The target was the Holliday junction resolvase RecU from Bacillaceae: MTVSYGKRGMALEQGIIHTNSTYRAQGIAIVDKIPTPWRVYYDKRSNRSQATPLEKSTVDFSGTIRGGRSIHFEAKSTQNKTSFPLKNVSDHQVDYLSYVHCLGAISFFIIEFETLNERYLVPIDFIVACWERMKQGGRKSIAINELRENSWLIPTTNVYCDYLSIVFKHLWE

The starting binder was a 113-residue nanobody: EVQLVESGGGVVQPGGSLRLSCVASRINFSIYSMAWYRQTPGNQRDWLATITSRGIRTYADSVKGRFTVSRDNAKNTVYLQMNSLRPEDTALYYCRDLYRNYWGQGTLVTVSS

Predicted complex (target, then binder):
């Protein structure tokens, strides 16, 4: 089986994993990538065990930052230069990040525009507004100018994706 | 339990204006996105406007330019300013907490001469 879709998001994901290692070494956060769970069942007709992937009930990244507050986010990439298509987002991702936001957790998306080499920390409340607009028959994407006005550019440092600098400055309170 | 109470509805002539209010209780209002909807008998609720916790506003095409959503977090209140009202704006107007799917009881707006 040829792998094609996974390659587009792997650089961002790996960069975040490396960034998270640095945060852990600095003692400011533990943030982990959450694996896909599996359901195992016994098929009486075949007398064999079978495994199927469960629908993921959480997001790609979760953890705790200094001060004890929890953090949850998804990471998405696009090669589009002008907009981020919402087809790349699922109901479960929006629902989970909205729910933990209601509990007081820090939740967001990281959206990368690959060809621009720009990464944005996009608060879940803005995602919810765009999601509702789409569900009501409106635009099915987020324009990059909307992202620039309603989210924060994540700095490029010696750490690939320094998203906690944005969190502490703008979301911590 | 969360309560959302809409007010400010009434009877108004075409071309007139009304300001609706929605007061939220028992939640930390400042971290939630809120939305306005309206409903006529026998129909689904139509989304009108959303305002995020940071004050970002989005509108349905049918009301863009005529309606303005705003919020006052200190008062746990979201507003809908409705201008240039038309008879087709006659409906029961609701506010909604987008995260928890809580709805208010609604406030009636009637636009007639």
């Amino acid at each position: 089986m040829t792998v094609s879709y996974g390659k587009r998001g792997m650089a961002l994901e790996q960069g975040i994993i490396h960034t998270n290692s640095t945060y852990r070494a600095q003692g400011i956060a533990i943030v982990d990538k959450i694996p896909t769970p599996w359901r195992v069942y016994y098929d009486k007709r075949s007398n064999r065990s079978q495994a199927t992937p469960l629908e993921k009930s959480t997001v790609d990244f979760s953890g705790t930052i200094r001060g004890g507050r929890s953090i949850h986010f998804e990471a998405k990439s696009t090669q589009n230069k002008t907009s981020f298509p919402l087809k790349n987002v699922s109901d479960h991702q929006v629902d989970y990040l909205s729910y933990v936001h209601c509990l007081g957790a820090i939740s967001f998306f990281i959206i990368e525009f690959e060809t621009l080499n720009e990464r944005y920390l996009v608060p879940i409340d803005f995602i919810v507004a765009c999601w509702e607009r789409m569900k009501q028959g409106g635009r099915k994407s987020i324009a990059i100018n909307e992202l620039r006005e309603n989210s924060w550019l994540i700095p490029t440092t010696n750490v690939y994706c320094d998203y906690l600098s944005i969190v502490f400055k703008h979301l911590w309170e | 339990e969360v309560q959302l109470v809409e007010s400010g509805g009434g009877v108004v002539q075409p071309g007139g204006s009304l300001r609706l209010s929605c007061v939220a209780s028992r939640i930390n209002f400042s971290i939630y996105s809120m939305a306005w909807y309206r409903q006529t008998p026998g129909n689904q609720r139509d989304w009108l406007a959303t305002i995020t916790s940071r004050g970002i506003r989005t509108y349905a095409d049918s009301v863009k330019g005529r309606f303005t959503v705003s919020r006052d977090n200190a008062k746990n209140t979201v507003y809908l300013q409705m201008n240039s009202l038309r008879p087709e704006d006659t409906a029961l107007y609701y506010c909604r907490d987008l995260y928890r799917n809580y709805w208010g009881q609604g406030t009636l707006v009637t636009v007639s001469s």

The site was mostly helical and comprised target residues Ser98 to Cys102, Pro123 to Gln136, and a patch around Asn150 and Trp152. Residues were numbered sequentially along each chain, without an antibody numbering scheme. All structures and binding outcomes described here were computed rather than measured. Each mutant was made from, and compared with, the best design up to that point, termed the baseline.

The replacement R96N changed a CDR3 arginine that formed a salt bridge with target Glu132. The mutant was predicted to bind worse. It could not be placed reliably on the target, but a short, neutral asparagine would presumably lack both the reach and the charge to pair with the glutamate.

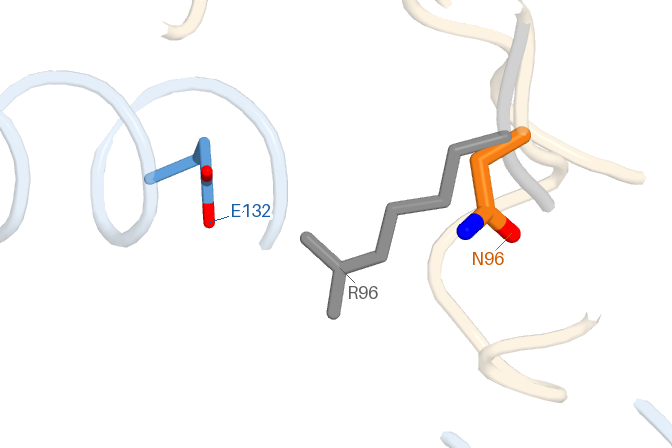
R96N laid onto the baseline pose near target Glu132, with the old side chain gray, the new one orange and target residues blue. Throughout, dashed lines are the polar contacts of just the one model drawn; the discussion ignores those that don't recur across predictions.

Y99H altered a CDR3 tyrosine that lay against target Ser98, His101, Cys102, Asp125 and Val128. It was predicted to strengthen binding and entered the baseline. His99 formed a hydrogen bond with target Ser98 while still touching Cys102, Asp125 and Val128. Binder Tyr32 and Thr52 also gained contacts with target His101 and Phe126, respectively. The smaller ring probably suited this partly polar surface by adding a hydrogen bond while preserving most of the packing.

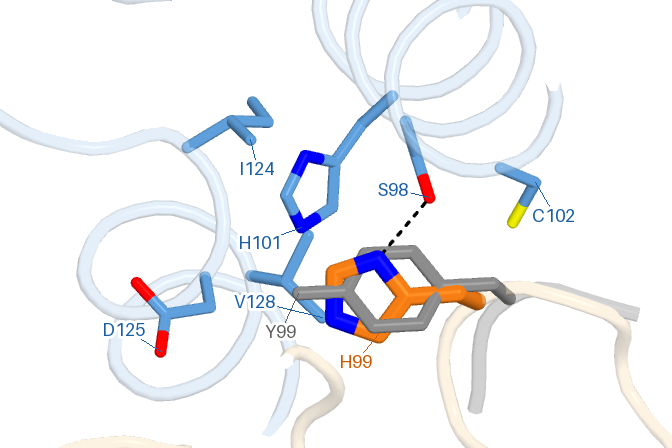
Y99H with target Ser98, His101, Cys102, Asp125 and Val128.

In this baseline, Arg54 of CDR2 donated a hydrogen bond to the backbone of target Asn150 and rested on Trp152. Its replacement in R54Q was expected to hurt binding. Gln54 only grazed target Pro123, Asp125 and Trp152, suggesting that it was too short to stand in for arginine.

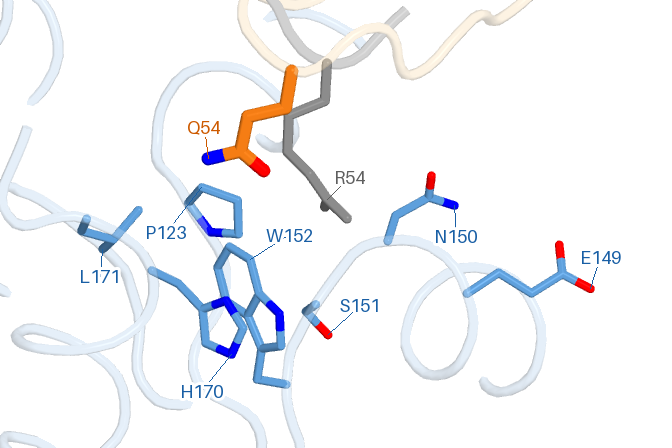
R54Q with target Pro123, Asn150 and Trp152.

L98R and R100L were combined in CDR3, where Leu98 contacted target Val128 and Glu132, and Arg100 touched target Cys102 and bonded to its backbone. The mutant was far inferior by the score, and no dependable pose emerged. Placing a charge against the nonpolar Val128 may have been costly, although the two replacements were not separated.

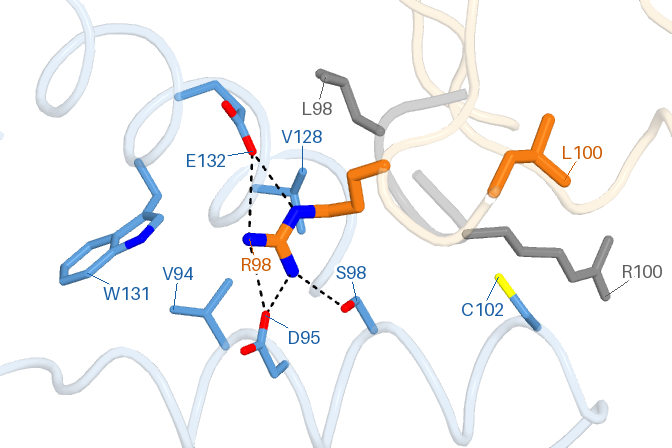
L98R and R100L with target Cys102, Val128 and Glu132.

S33E and R54N changed two binder residues that made hydrogen bonds to the target backbone, Ser33 of CDR1 at Asp125 and Arg54 at Asn150. Together they were predicted to weaken binding greatly. The modelled complex was uncertain. Repulsion between the new glutamate and target Asp125, loss of the arginine's reach, or both could have contributed.

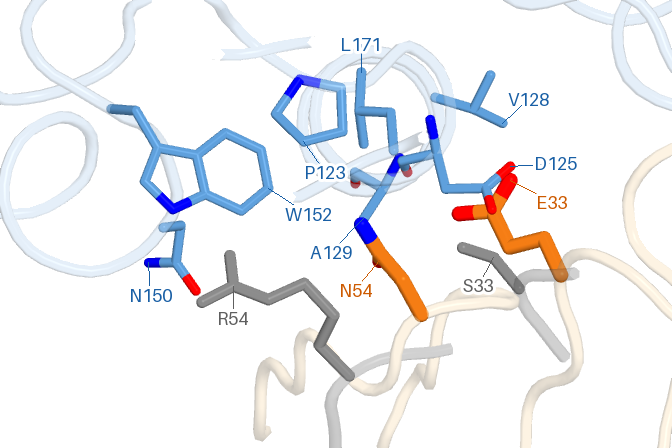
S33E and R54N with target Asp125, Val128, Asn150 and Trp152.

T52H replaced a CDR2 threonine that sat against target Asp125 and Phe126. It was predicted to be deleterious. The mutant had no well-defined position on the target, possibly because the ring needed more room than threonine had occupied.

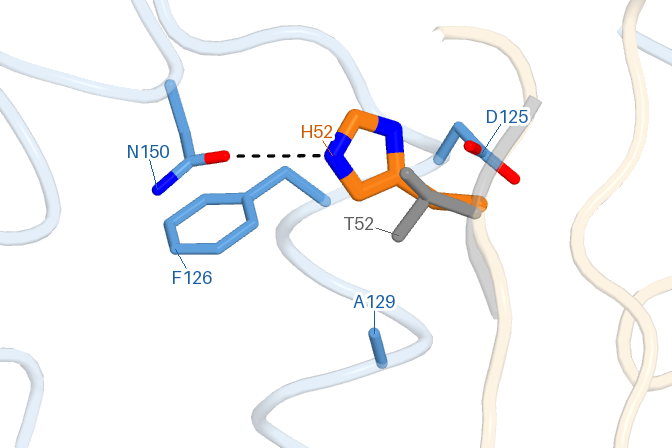
T52H with target Asp125, Phe126 and Ala129.

R54L put leucine in place of the binder arginine that reached target Asn150 and Trp152. This mutant was predicted to bind worse. Its contacts could not be assigned with confidence, but a leucine side chain cannot donate a hydrogen bond, and hydrophobicity alone apparently did not compensate.

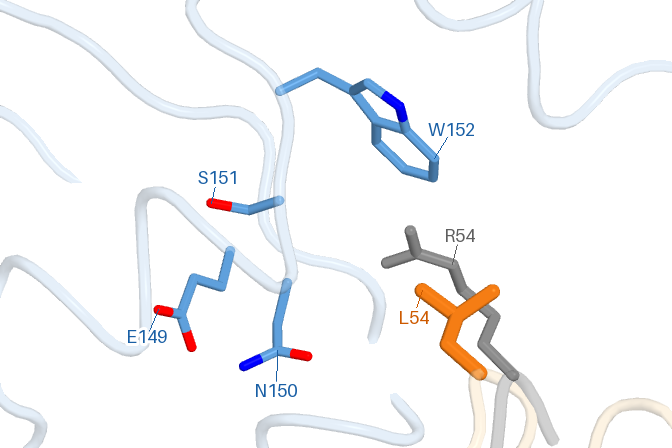
R54L with target Asn150 and Trp152.

S33T was paired with R100L, at binder positions that bonded to the backbone of target Asp125 and Cys102, respectively. The mutant was predicted to bind far better, and both replacements joined Y99H in the baseline. Thr33 kept the hydrogen bond and added contact with target Val128, while Leu100 lay against target Tyr99 and Cys102. Elsewhere, binder Arg54 gained a salt bridge to target Asp125, and binder Ile56 and His99 gained packing against target Phe126 and Ser98. Binder Tyr32 and Thr52 lost their recently acquired contacts, and binder Ser53 lost a backbone hydrogen bond to target Asp125. Added nonpolar contact was a plausible cause of the improvement, but neither replacement could be credited alone. The result also suggested that R100L had not by itself caused the earlier loss alongside L98R.

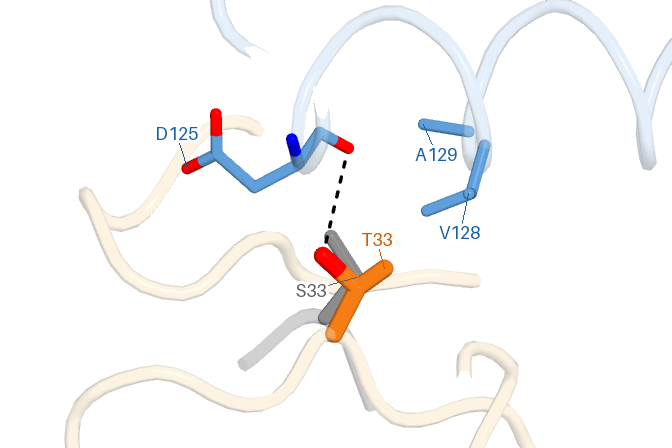
S33T with target Asp125, Val128 and Ala129.

T52S removed a methyl group from binder Thr52, which now contacted target Asp125. The mutant was inferior by the score. Ser52 scarcely reached the aspartate. Taken with T52H, this suggested a space fitted to threonine, in which neither the larger nor the smaller side chain sat as well.

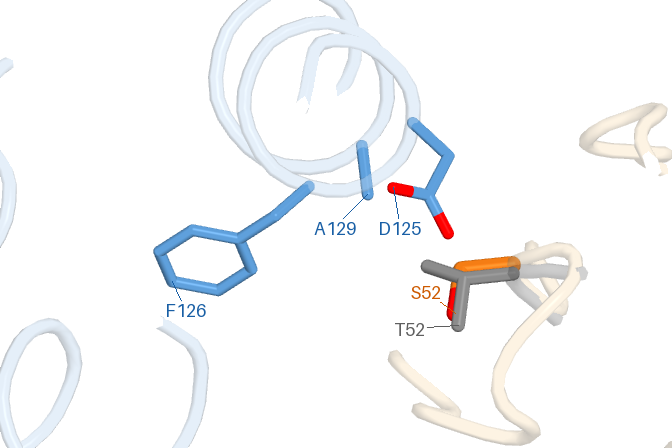
T52S with target Asp125, Phe126 and Ala129.

R54S and L100N were introduced together. Binder Arg54 touched target Pro123, paired with Asp125 and bonded to the Asn150 backbone, while binder Leu100 covered target Tyr99 and Cys102. The combination was predicted to be strongly deleterious and gave no trustworthy pose. Small polar residues probably sacrificed both the salt bridge and the nonpolar packing, though the share of each was unknown.

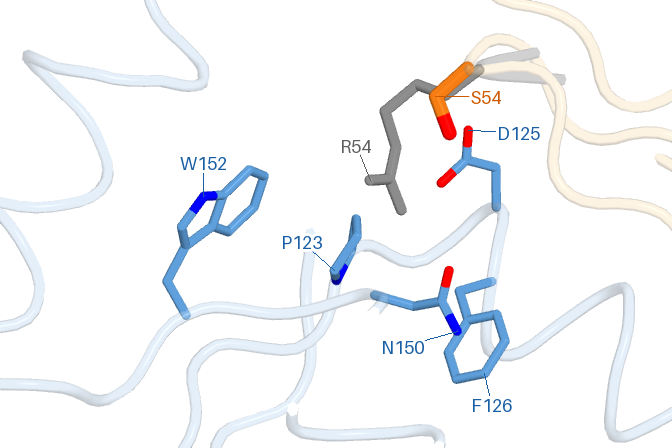
R54S with target Pro123, Asp125 and Asn150.

R96N was tested again on the updated baseline, in which Arg96 still paired with target Glu132. It was predicted to weaken binding. Asn96 made no persistent contact with the target, and a new contact between framework Trp47 and target Glu132 seemingly did not make up for the salt bridge.

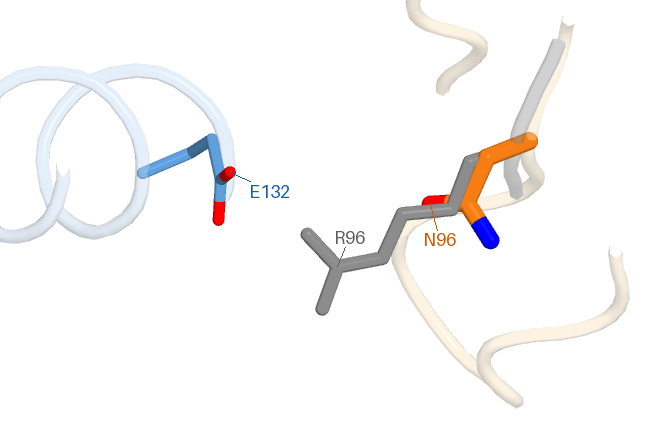
R96N with target Glu132.

I31V shortened a CDR1 isoleucine that touched target His101 and Cys102 and bonded to His101 through its own backbone. The replacement was expected to hurt binding. Val31 kept both interactions with His101 but no longer reached Cys102, which probably accounted for the difference.

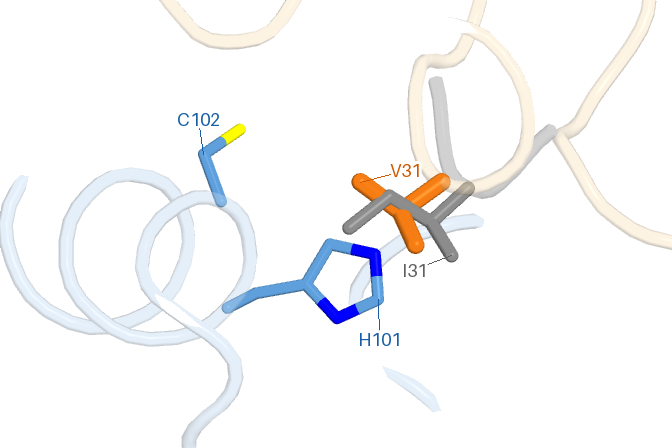
I31V with target His101 and Cys102.

S53G and R96H changed the binder's partners for two target carboxylates: Ser53 made a hydrogen bond to Asp125, and Arg96 a salt bridge to Glu132. The mutant was predicted to bind much worse. Gly53 made only marginal contact with Asp125, and His96 found no stable partner. Binder Trp47 gained contact with target Arg133, while binder His99 lost one with target Ile124. Either missing polar interaction, or both, could have explained the decline.

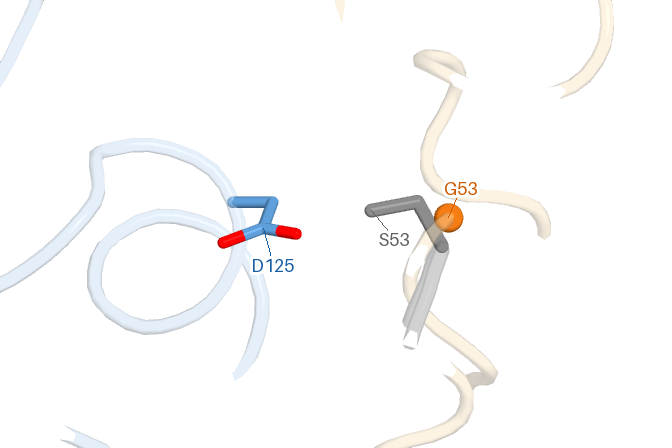
S53G with target Asp125.

R54D reversed the charge of the binder residue that engaged target Pro123, Asp125 and Asn150. It was predicted to be deleterious. Asp54 held no lasting contact with the target, although binder His99 gained a hydrogen bond to target Asp125. As with the other replacements here, the loss of a long, positive side chain was the likely cause, perhaps compounded by repulsion between the aspartates.

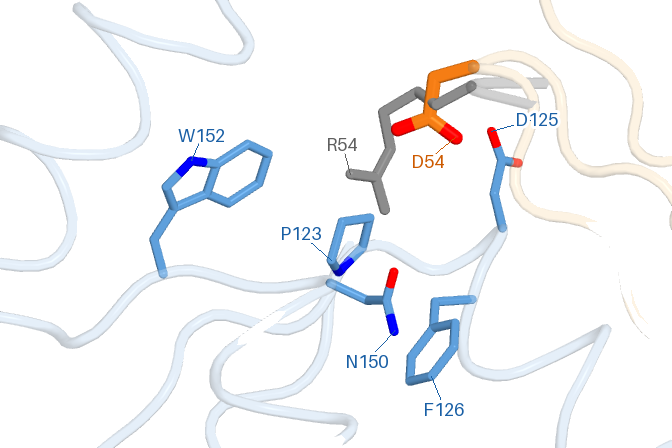
R54D with target Pro123, Asp125 and Asn150.

L98I exchanged the CDR3 leucine lying against target Val128 and Glu132 for its isomer. It was predicted to weaken binding substantially. Ile98 touched the same residues, so the local contacts did not explain the size of the effect. Farther away, binder Arg54 lost its salt bridge to target Asp125 and gained contact with Trp152, and binder His99 lost contact with target Ile124. Branching nearer the backbone may have shifted the way the nanobody sat.

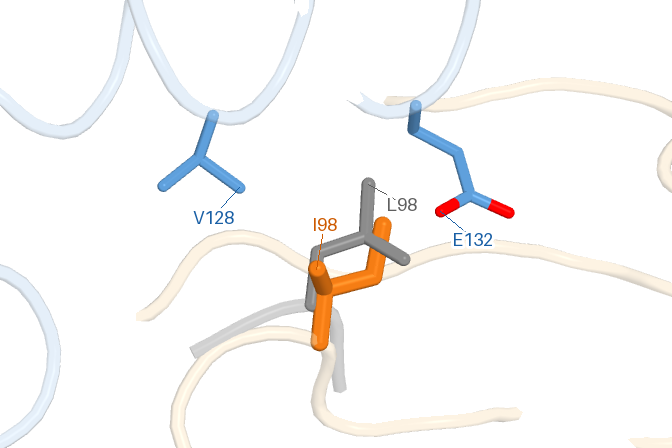
L98I with target Val128 and Glu132.

Y32R replaced a CDR1 tyrosine that rested on target Cys102. It was predicted to be roughly neutral and was not carried forward. Arg32 kept that contact, and binder Asn28 gained a hydrogen bond to the Cys102 backbone. The aliphatic part of arginine may have served about as well as the ring.

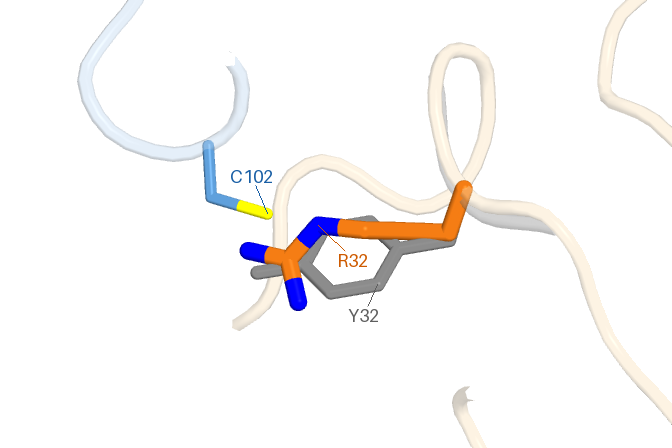
Y32R with target Cys102.

I56F enlarged a CDR2 residue that contacted target Phe126 and Asn150. The mutant was far superior by the score and became the baseline. Phe56 retained both contacts and extended to target Ala129, Cys130 and Glu146, while binder Trp47 and Thr58 gained contact with target Arg133. The aromatic ring probably filled a partly nonpolar patch that isoleucine had covered incompletely.

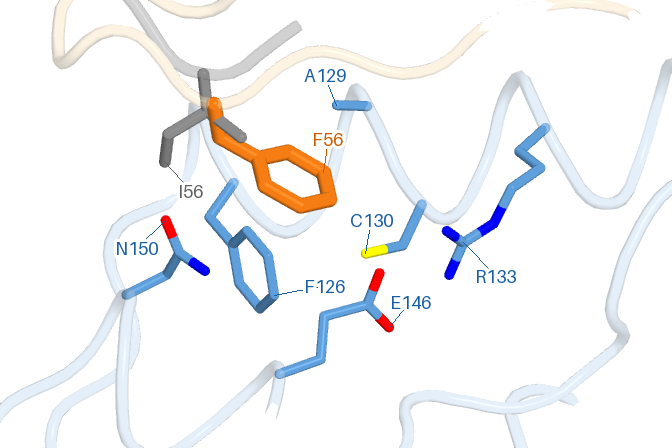
I56F with target Phe126, Ala129, Cys130, Arg133, Glu146 and Asn150.

The best design overall carried S33T, I56F, Y99H and R100L, had a confidently modelled interface, and was predicted to bind far better than the starting nanobody. Its sequence was: EVQLVESGGGVVQPGGSLRLSCVASRINFSIYTMAWYRQTPGNQRDWLATITSRGFRTYADSVKGRFTVSRDNAKNTVYLQMNSLRPEDTALYYCRDLHLNYWGQGTLVTVSS

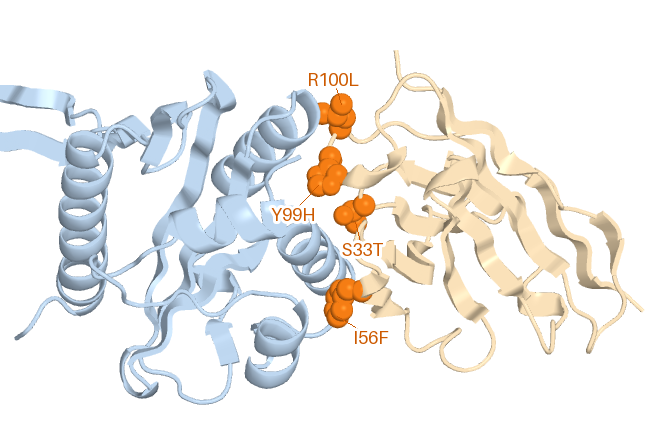
The whole final complex, with the target pale blue, the binder pale orange and side chains that differ from the start as orange spheres.

Taken together, the predictions favored a binder that supplied partners for two acidic target residues, Asp125 and Glu132. Target Asp125 was met by binder Arg54 and Ser53, with Thr33 bonding to its backbone, and target Glu132 by binder Arg96 and framework Tyr37. Around these polar contacts, the predictions favored close packing: an aromatic ring at binder position 56 against target Phe126, Ala129 and Cys130, leucine at 98 against target Val128, isoleucine at 31 and threonine at 52. Histidine was preferred to tyrosine at binder position 99, where it bonded to target Ser98. Binder Thr33 and Leu100 were favored as a pair, whereas position 32 accepted either tyrosine or arginine.

The predictions argued against shorter neutral or acidic residues in place of binder Arg54, against giving up the Arg96 salt bridge, and against a bulky ring at position 52. Charged residues at binder positions 33 and 98 were also disfavored, though they were seen only in double mutants. Chemical similarity was no guarantee of tolerance, since I31V, T52S and especially L98I were all predicted to weaken binding.